# Fitting a nanobody to the loops of a beta-barrel

A proline stands out at this site, its compact ring set in a loop among serine, threonine and glycine. It belongs to our target, an outer membrane protein from Mangrovibacterium with a beta-barrel domain.

The target sequence, possibly one domain of the protein: MKKIIGLAVVLIWALSTQAQGEKIGLRVGYQNTMMKVDGSKIGDTGSSFFLNVYKDARIIPFLFVHSGLQYSQAKADISGDNYTINYLGAPVGLKAKLGPVYGLAGATFNVKLSEKNSPTGDDAKWYDTNTFVGLGFNILMLNIEGRYSWGLTDINSGIHNDAFQIGLGIRF

The starting binder, a nanobody: QVQLQESGGGLVQPGGSLRLSCAASGTIIKNKFMGWYRQAPGKERELVASILKGDKTNYAESVEGRFTISRDNVKNTLYLQMNSLKPEDTAMYYCRDFYSGSWGQGTQVTVSS

Here is the predicted structure of the unmutated complex.
């Protein structure tokens, strides 16, 4: 039931883009996650990946509402075990373009899909929120974008997820 | 309802050693995420050491190799063994249970040259 509702929401979002003549973008890339307690990193950063489907809705010639769906993996090496959380998220923000260069800022609401090797003996919260900034460069239908995020949610006993992403995208 | 009581602080010469204790009540500390913090005069509180599920440990770079966090599940007590103490280790030391967010009252460590 919930998986069918989620798929329907994604399809409705995608179909409304097509009906309005907007194009969907796809981004994939590298994520490096830093898990912190009270601003101090615990363990070592972890390397993982993300997949993002997005659209940009124009407000004025240089300013867009950026929205999407993102699969991402938060990973950190805590004393030899890789604490791994898989998320499905909805980033929403504003994108500003100046020529081929663009910047964006926003927030992401993530829901937990799965979790492995919790260091606390307890499961992470079912959700995680962050705020992010990003900078990218467009070449025709392609882009390269870096994005940095700061975790706003205490996901597990004081742990927050900060992350860096770098990826490549294509707009159809 | 979680209560943490620190002890074992004191005055020590540089190069000396101390062992801090944190007696816990109202919770069982086995496999819990716990840590030691310190706060020097005029500075922000900082995480010094933490201990996780399976007794996996993590340390601040400034104390790595000198401090050891551990726990005794029978006594329900968290420890911080501090060796090779330096004047910059002078601070109030606090025990924390990360799950409940509870703090102890603190114990003073002073390293005097």
């Amino acid at each position: 039931m919930k998986k069918i509702i989620g798929l329907a929401v994604v399809l409705i979002w995608a179909l409304s883009t097509q009906a309005q003549g907007e194009k969907i973008g796809l981004r994939v890339g590298y994520q490096n996650t830093m898990m912190k307690v009270d601003g101090s990193k615990i363990g070592d950063t972890g390397s993982s990946f993300f997949l993002n489907v997005y659209k940009d809705a124009r407000i004025i010639p240089f300013l867009f509402v950026h929205s999407g769906l993102q699969y991402s993996q938060a990973k950190a090496d805590i004393s030899g075990d890789n604490y791994t959380i898989n998320y499905l998220g909805a980033p929403v923000g504003l994108k500003a373009k100046l020529g081929p260069v663009y910047g964006l800022a926003g927030a992401t609401f993530n829901v937990k899909l799965s979790e492995k090797n919790s260091p606390t003996g307890d499961d992470a919260k079912w959700y995680d929120t962050n705020t992010f900034v990003g900078l990218g460069f467009n070449i025709l239908m392609l882009n390269i974008e870096g994005r940095y995020s700061w975790g706003l949610t205490d996901i597990n006993s004081g742990i927050h997820n900060d992350a860096f992403q770098i990826g490549l995208g294509i707009r159809f | 309802q979680v209560q943490l009581q620190e002890s074992g602080g004191g005055l020590v010469q540089p190069g000396g050693s101390l062992r801090l204790s944190c007696a816990a009540s109202g919770t069982i500390i086995k496999n819990k995420f716990m840590g030691w913090y310190r706060q020097a005069p005029g500075k922000e509180r900082e995480l010094v050491a933490s201990i996780l599920k399976g007794d996996k440990t993590n340390y601040a770079e400034s104390v790595e190799g000198r401090f050891t966090i551990s726990r005794d599940n029978v006594k329900n007590t968290l420890y911080l063994q501090m060796n090779s103490l330096k004047p910059e280790d002078t601070a109030m030391y606090y025990c924390r249970d990360f799950y409940s967010g509870s703090w102890g009252q603190g114990t003073q460590v002073t390293v005097s040259s």

Every structure and binding change here comes from a computer model, and none is measured. Numbering runs sequentially along each chain, without an antibody scheme. Mutations are always in the binder, and each round is compared with the working design, the best so far.

## Round 1: K32L+F98I

Binder K32, in CDR1, grazes target T120, while F98, in CDR3, rests against target V37 and S157. Is K32L+F98I expected to increase affinity?

Result: No, a decrease is expected. The model cannot place this variant confidently, and either mutation could be responsible.

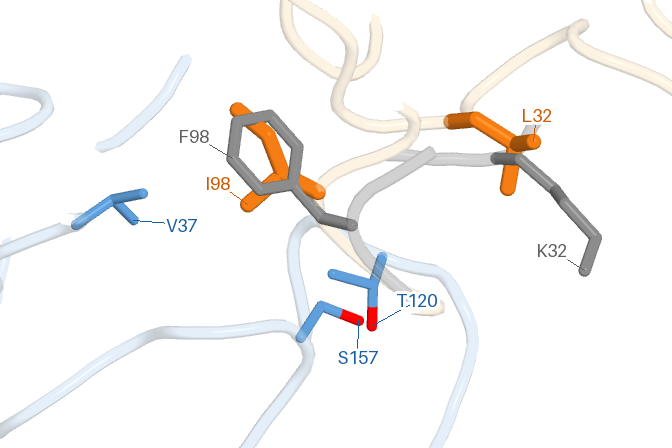
F98I and K32L near target V37, T120 and S157, with old side chains gray, new ones orange and target residues blue. Throughout, dashed lines are the polar contacts of just the one model drawn; the discussion ignores those that don't recur across predictions.

## Round 2: N58E+Y99K

N58, in CDR2, brushes target K41, I42 and G43, and Y99, in CDR3, lies against target D122. How does N58E+Y99K change predicted affinity?

Result: It probably raises it greatly, and this becomes the working design. E58 hydrogen-bonds to the backbone and side chain of target S79, and K99 forms a salt bridge with D122, though binder K53 stops pressing on target P119. Both mutations plausibly contribute, since a carboxylate suits hydrogen-bond donors and lysine complements aspartate.

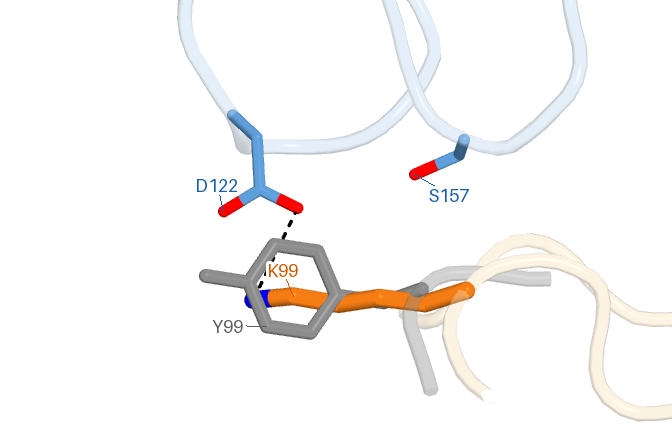
Y99K with target D122 and S157.

## Round 3: I28T+L52Y+G54D

L52, in CDR2, sits against target I78 and P119, while I28 and G54 have no lasting contacts. Would I28T+L52Y+G54D help or hurt the modelled interaction?

Result: Help, by a lot, and all three carry forward. Y52 keeps the same partners, and T28 and D54 make no steady contact. Binder E58 trades its hydrogen bond with the S79 side chain for one with the target's G43 backbone. An aromatic ring may cover proline and isoleucine better than leucine does, but its contribution is not isolated.

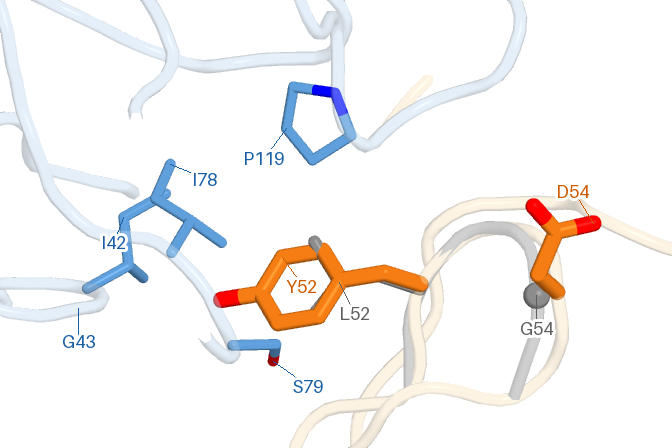
L52Y and G54D with target I42, G43, I78, S79 and P119.

## Round 4: F33L+Y52D

F33, in CDR1, nestles among target V37, I42, T120 and I159, and Y52 covers target I78 and P119. After F33L+Y52D, does predicted binding go down?

Result: Yes, steeply, and no reliable pose emerges. Shrinking one side chain and charging the other likely weakens their fit against largely nonpolar surfaces.

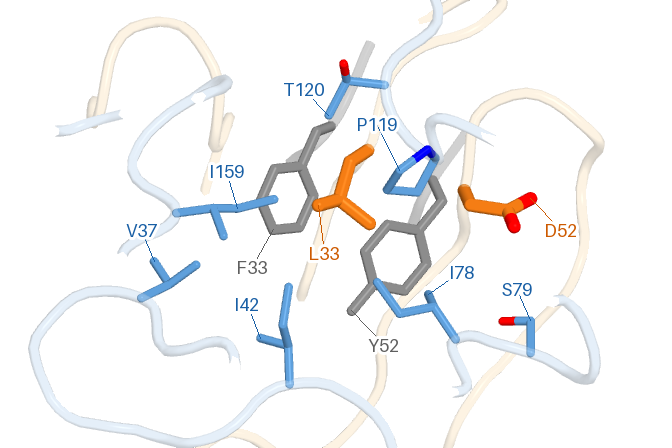
F33L and Y52D with target V37, I42, I78, P119, T120 and I159.

## Round 5: N31G+F33Q

N31, in CDR1, only skims target T120, which F33 also touches along with V37, I42 and I159. Is N31G+F33Q expected to increase affinity?

Result: No, a large decrease is expected, with the binder's placement uncertain. Glutamine's polar amide is probably a poor substitute for a phenyl ring here, and glycine may also loosen the loop.

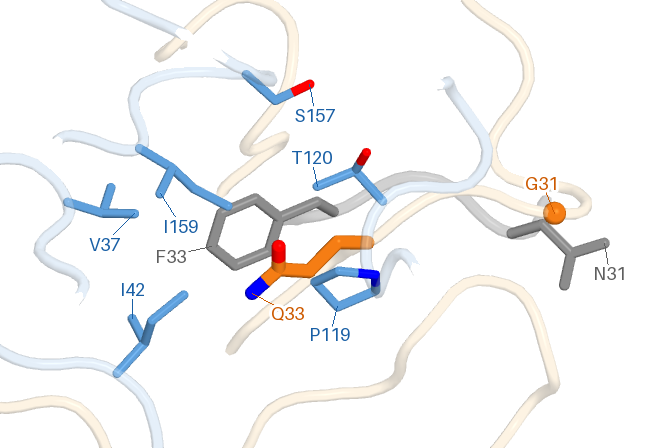
F33Q and N31G with target V37, I42, T120 and I159.

## Round 6: F33Y+Y52M+F98L

These three rings meet the target at the V37/I42 patch, at I78 and P119, and at V37 and S157, respectively. How does F33Y+Y52M+F98L change predicted affinity?

Result: It probably lowers it sharply. Y33 keeps V37 and T120 and reaches S157, but loses I42 and I159. M52 retains the old partners, L98 hardly reaches its own, and binder E58 regains its bond to the S79 side chain. Poorer nonpolar packing may explain the drop.

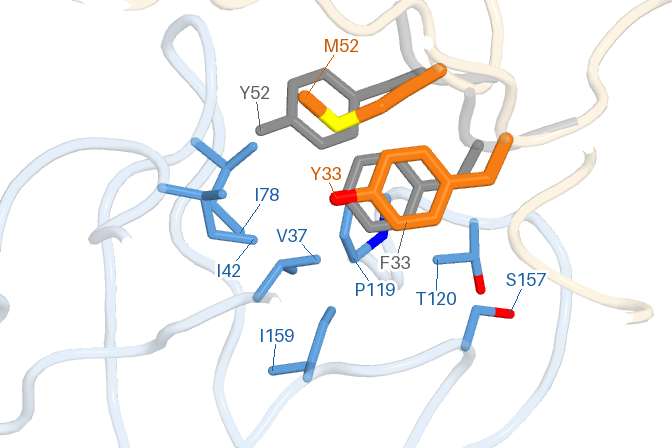
F33Y and Y52M with target V37, I42, I78, P119, T120, S157 and I159.

## Round 7: F98L+K99V

F98 leans on target V37 and S157, and K99 pairs with target D122. Would F98L+K99V help or hurt the modelled interaction?

Result: Hurt, badly, with no dependable pose. Valine cannot form the salt bridge, a likely cost, though L98 may share the blame.

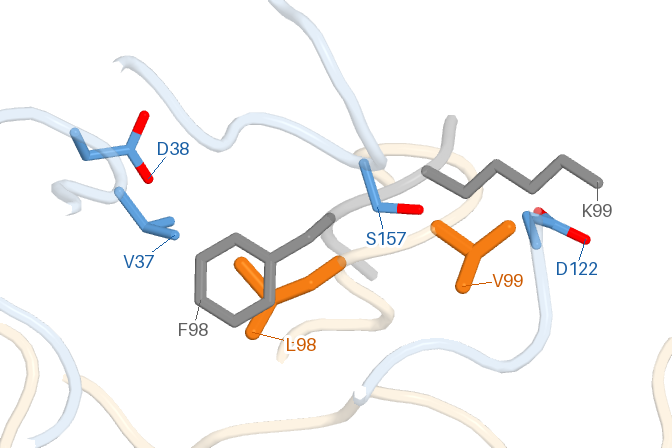
F98L and K99V with target V37, D38, D122 and S157.

## Round 8: K32H+F98G+G101N

F98 contacts target V37 and S157, while K32 and the CDR3 residue G101 have no stable partners. After K32H+F98G+G101N, does predicted binding go down?

Result: No, it goes up instead, giving a new working design. G98 just grazes S157, and H32 and N101 make no lasting contacts.

The gains appear elsewhere. In the binder's framework, R45 forms a salt bridge with target D38, and L47's backbone hydrogen-bonds to target S40. Binder R96, originally paired with D38, now bonds to the target's S157 backbone. Binder Y37 and T57 lose hydrogen bonds to D38 and S79, respectively, and K53 leaves target G121. Removing the ring may let the nanobody settle differently, though the three mutations cannot be separated.

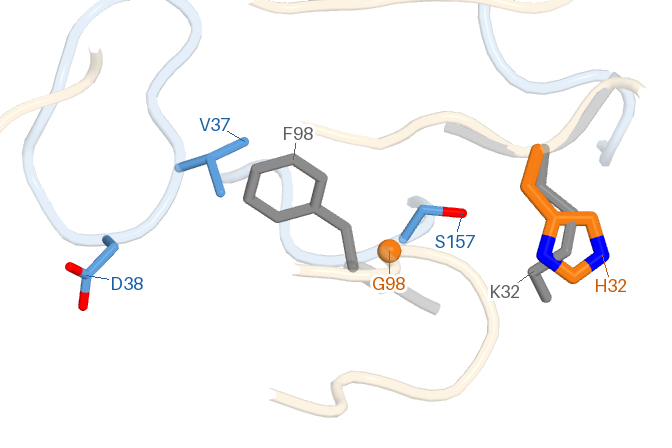
F98G and K32H with target V37, D38 and S157.

## Round 9: S50F+K56S+R96P

In CDR2, S50 brushes target I42, and K56 touches target S79 while pairing with D81. R96, in CDR3, meets target V37 and the S157 backbone. Is S50F+K56S+R96P expected to increase affinity?

Result: No, a large decrease is expected. F50 presses on I42 and S56 hydrogen-bonds to S79, but the D81 salt bridge disappears and P96 holds nothing. Binder F33 gains a backbone bond with T120 yet loses I42, while L47 and E58 lose their backbone bonds with S40 and S79. The losses apparently outweigh the gains.

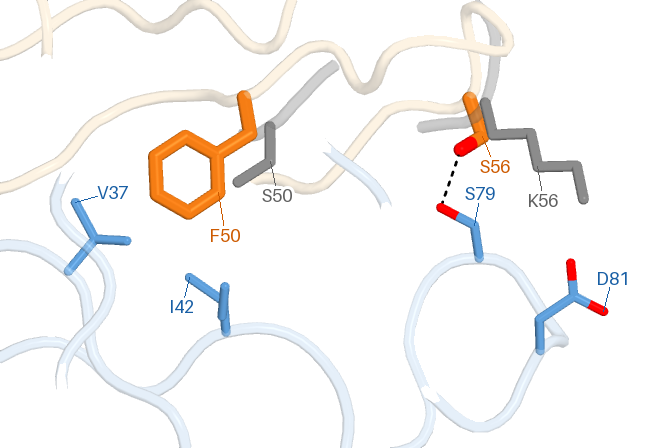
K56S and S50F with target V37, I42, S79 and D81.

## Round 10: F33Y+Y52H+E58Y

F33 now touches target V37, I42 and T120, Y52 covers I78 and P119, and E58 bonds to the G43 and S79 backbones. How does F33Y+Y52H+E58Y change predicted affinity?

Result: It probably lowers it greatly, and the model finds no convincing arrangement. Tyrosine is unlikely to reproduce glutamate's hydrogen bonds, and the other two rings become more polar.

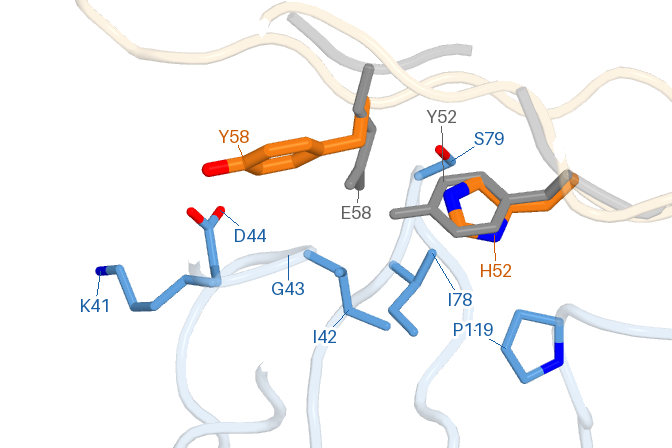
E58Y and Y52H with target G43, I78, S79 and P119.

## Round 11: Y52S+E58D+G98S

Y52 lies on target I78 and P119, E58 links the target's G43 and S79 backbones, and G98 skims target S157. Would Y52S+E58D+G98S help or hurt the modelled interaction?

Result: Hurt, severely, leaving the pose unresolved. Serine offers little packing surface at 52, and aspartate, one carbon shorter than glutamate, may not reach both backbones.

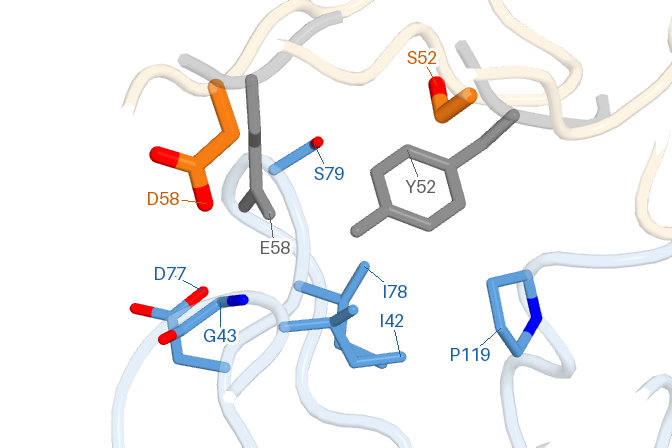
E58D and Y52S with target G43, I78, S79 and P119.

## Round 12: N31G+F33Y+R96P

N31 grazes target T120, F33 sits against V37, I42 and T120, and R96 contacts V37 and S157. After N31G+F33Y+R96P, does predicted binding go down?

Result: Yes, a long way, with no trustworthy pose. Proline cannot donate arginine's hydrogen bond and may distort CDR3, while Y33's hydroxyl may fit poorly.

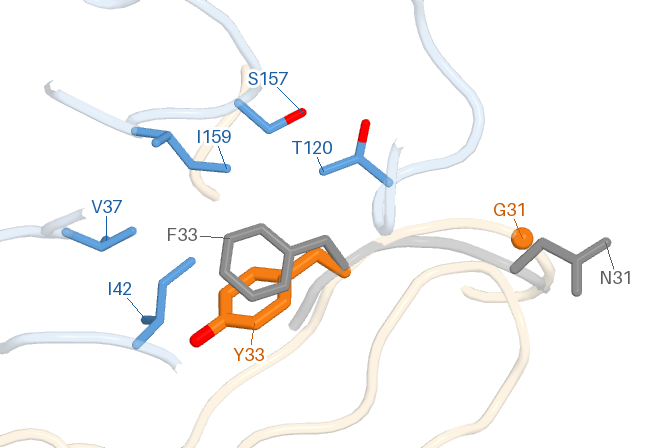
F33Y and N31G, laid onto the earlier design's pose, with target V37, I42 and T120.

## Round 13: Y52H+R96N

Y52 rests on target I78 and P119, and R96 reaches past target V37 to the S157 backbone. Is Y52H+R96N expected to increase affinity?

Result: No, a large decrease is expected, and the binder has no clear placement. Both replacements can hydrogen-bond, but both are smaller, so lost reach and packing are plausible causes.

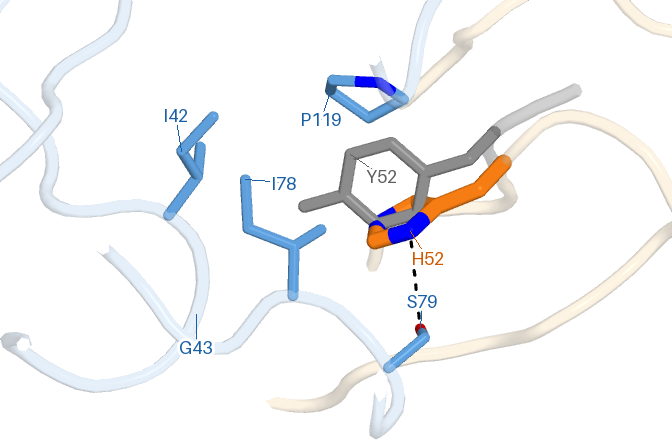
Y52H with target I78, S79 and P119.

## Round 14: F33A+E58D+K99T

F33 occupies the target's V37/I42 patch, E58 bonds to G43 and S79, and K99 pairs with D122. How does F33A+E58D+K99T change predicted affinity?

Result: It probably lowers it drastically, and the pose is uncertain. Losing a ring, shortening an acid and removing a positive charge could each be costly.

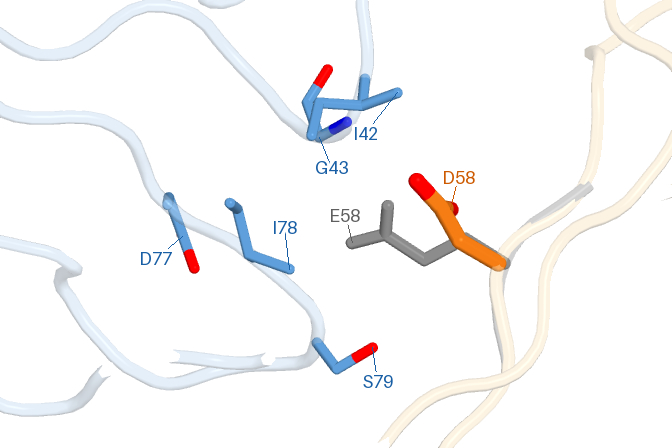
E58D, laid onto the earlier design's pose, with target G43, I78 and S79.

## Round 15: F33Y+Y52I+R96G

F33 and R96 share target V37, R96 also bonds to S157, and Y52 meets I78 and P119. Would F33Y+Y52I+R96G help or hurt the modelled interaction?

Result: Hurt, heavily, without a credible pose. Glycine removes R96's side chain altogether, and branched isoleucine may match the target's proline less well than a flat ring.

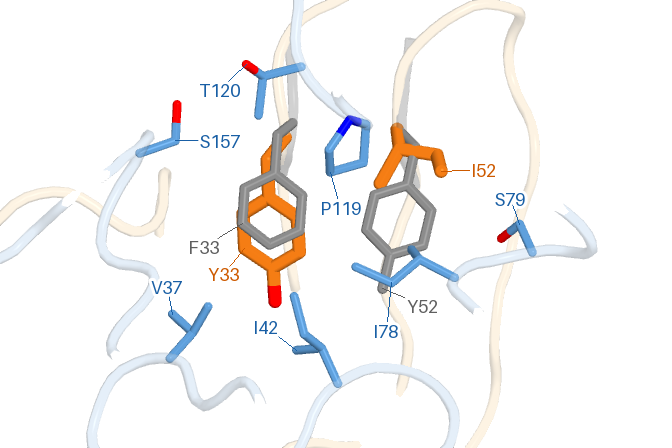
F33Y and Y52I with target V37, I42, I78, P119 and T120.

## Round 16: F33D+G98R

F33 lies against target V37, I42 and T120, while G98 makes only glancing contact with target S157. After F33D+G98R, does predicted binding go down?

Result: Yes, markedly, and the model cannot settle on a complex. Aspartate would put a charge against nonpolar side chains, and arginine may crowd the space that glycine leaves.

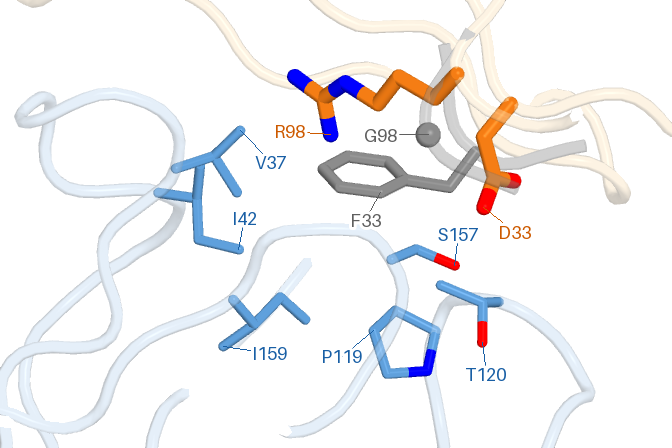
F33D and G98R with target V37, I42, T120 and S157.

## Round 17: K56R+G98V

K56 touches target S79 and pairs with D81, and G98 sits close to target S157. Is K56R+G98V expected to increase affinity?

Result: No, a large decrease is expected, with no secure pose. Arginine keeps the charge, so valine's bulk or backbone stiffness is a natural suspect, but K56R is never tested alone.

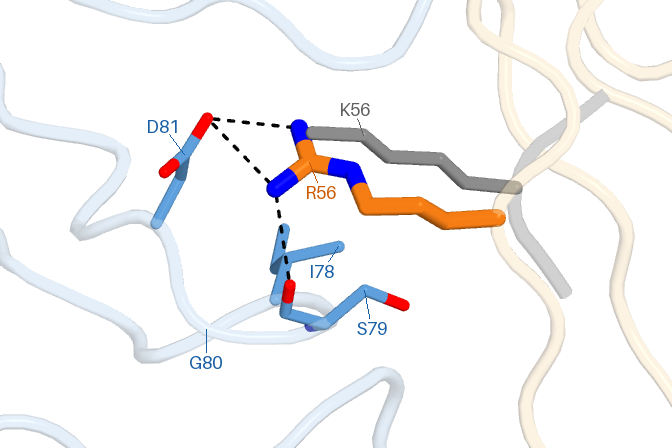
K56R with target I78, S79, G80 and D81.

## What this target wants from a binder

The best design comes from round 8 and carries I28T+K32H+L52Y+G54D+N58E+F98G+Y99K+G101N. Its interface is modelled confidently, and its predicted binding is far better than the starting nanobody's.

The final sequence: QVQLQESGGGLVQPGGSLRLSCAASGTTIKNHFMGWYRQAPGKERELVASIYKDDKTEYAESVEGRFTISRDNVKNTLYLQMNSLKPEDTAMYYCRDGKSNSWGQGTQVTVSS

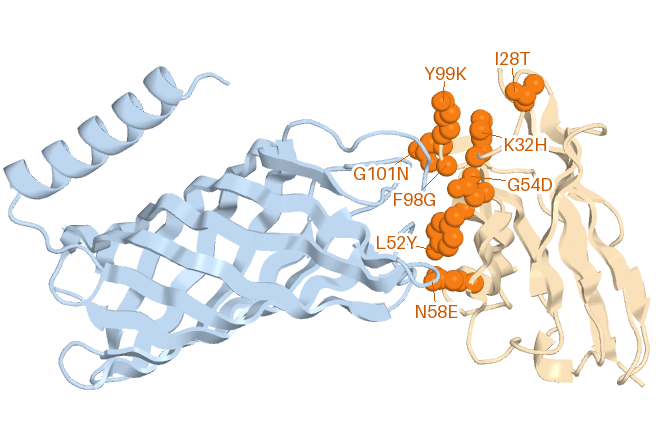
The whole final complex, with the target pale blue, the binder pale orange and side chains that differ from the start as orange spheres.

The predictions favor two aromatic anchors: binder F33 against target V37, I42 and T120, and binder Y52 against target I78 and P119. Every variant replacing F33 fares much worse, even with tyrosine, as does every variant replacing Y52.

Around these rings, the model favors long, positively charged side chains facing the target's aspartates: R45 to D38, K56 to D81 and K99 to D122. Target backbone is useful too, with binder E58 bonding to G43 and S79, R96 to S157, and K53 to S118 and P119. In the binder's framework, L47 and W103 rest on target S40 and D38. At binder position 98, glycine is favored in this final setting, although phenylalanine also supports a modelled interface.

Because mutations always come in groups, each single preference is an inference. Taken together, the predictions argue against shrinking the aromatic anchors or making them more polar, shortening E58 or R96, removing the charges at 56 and 99, and adding a side chain back at 98.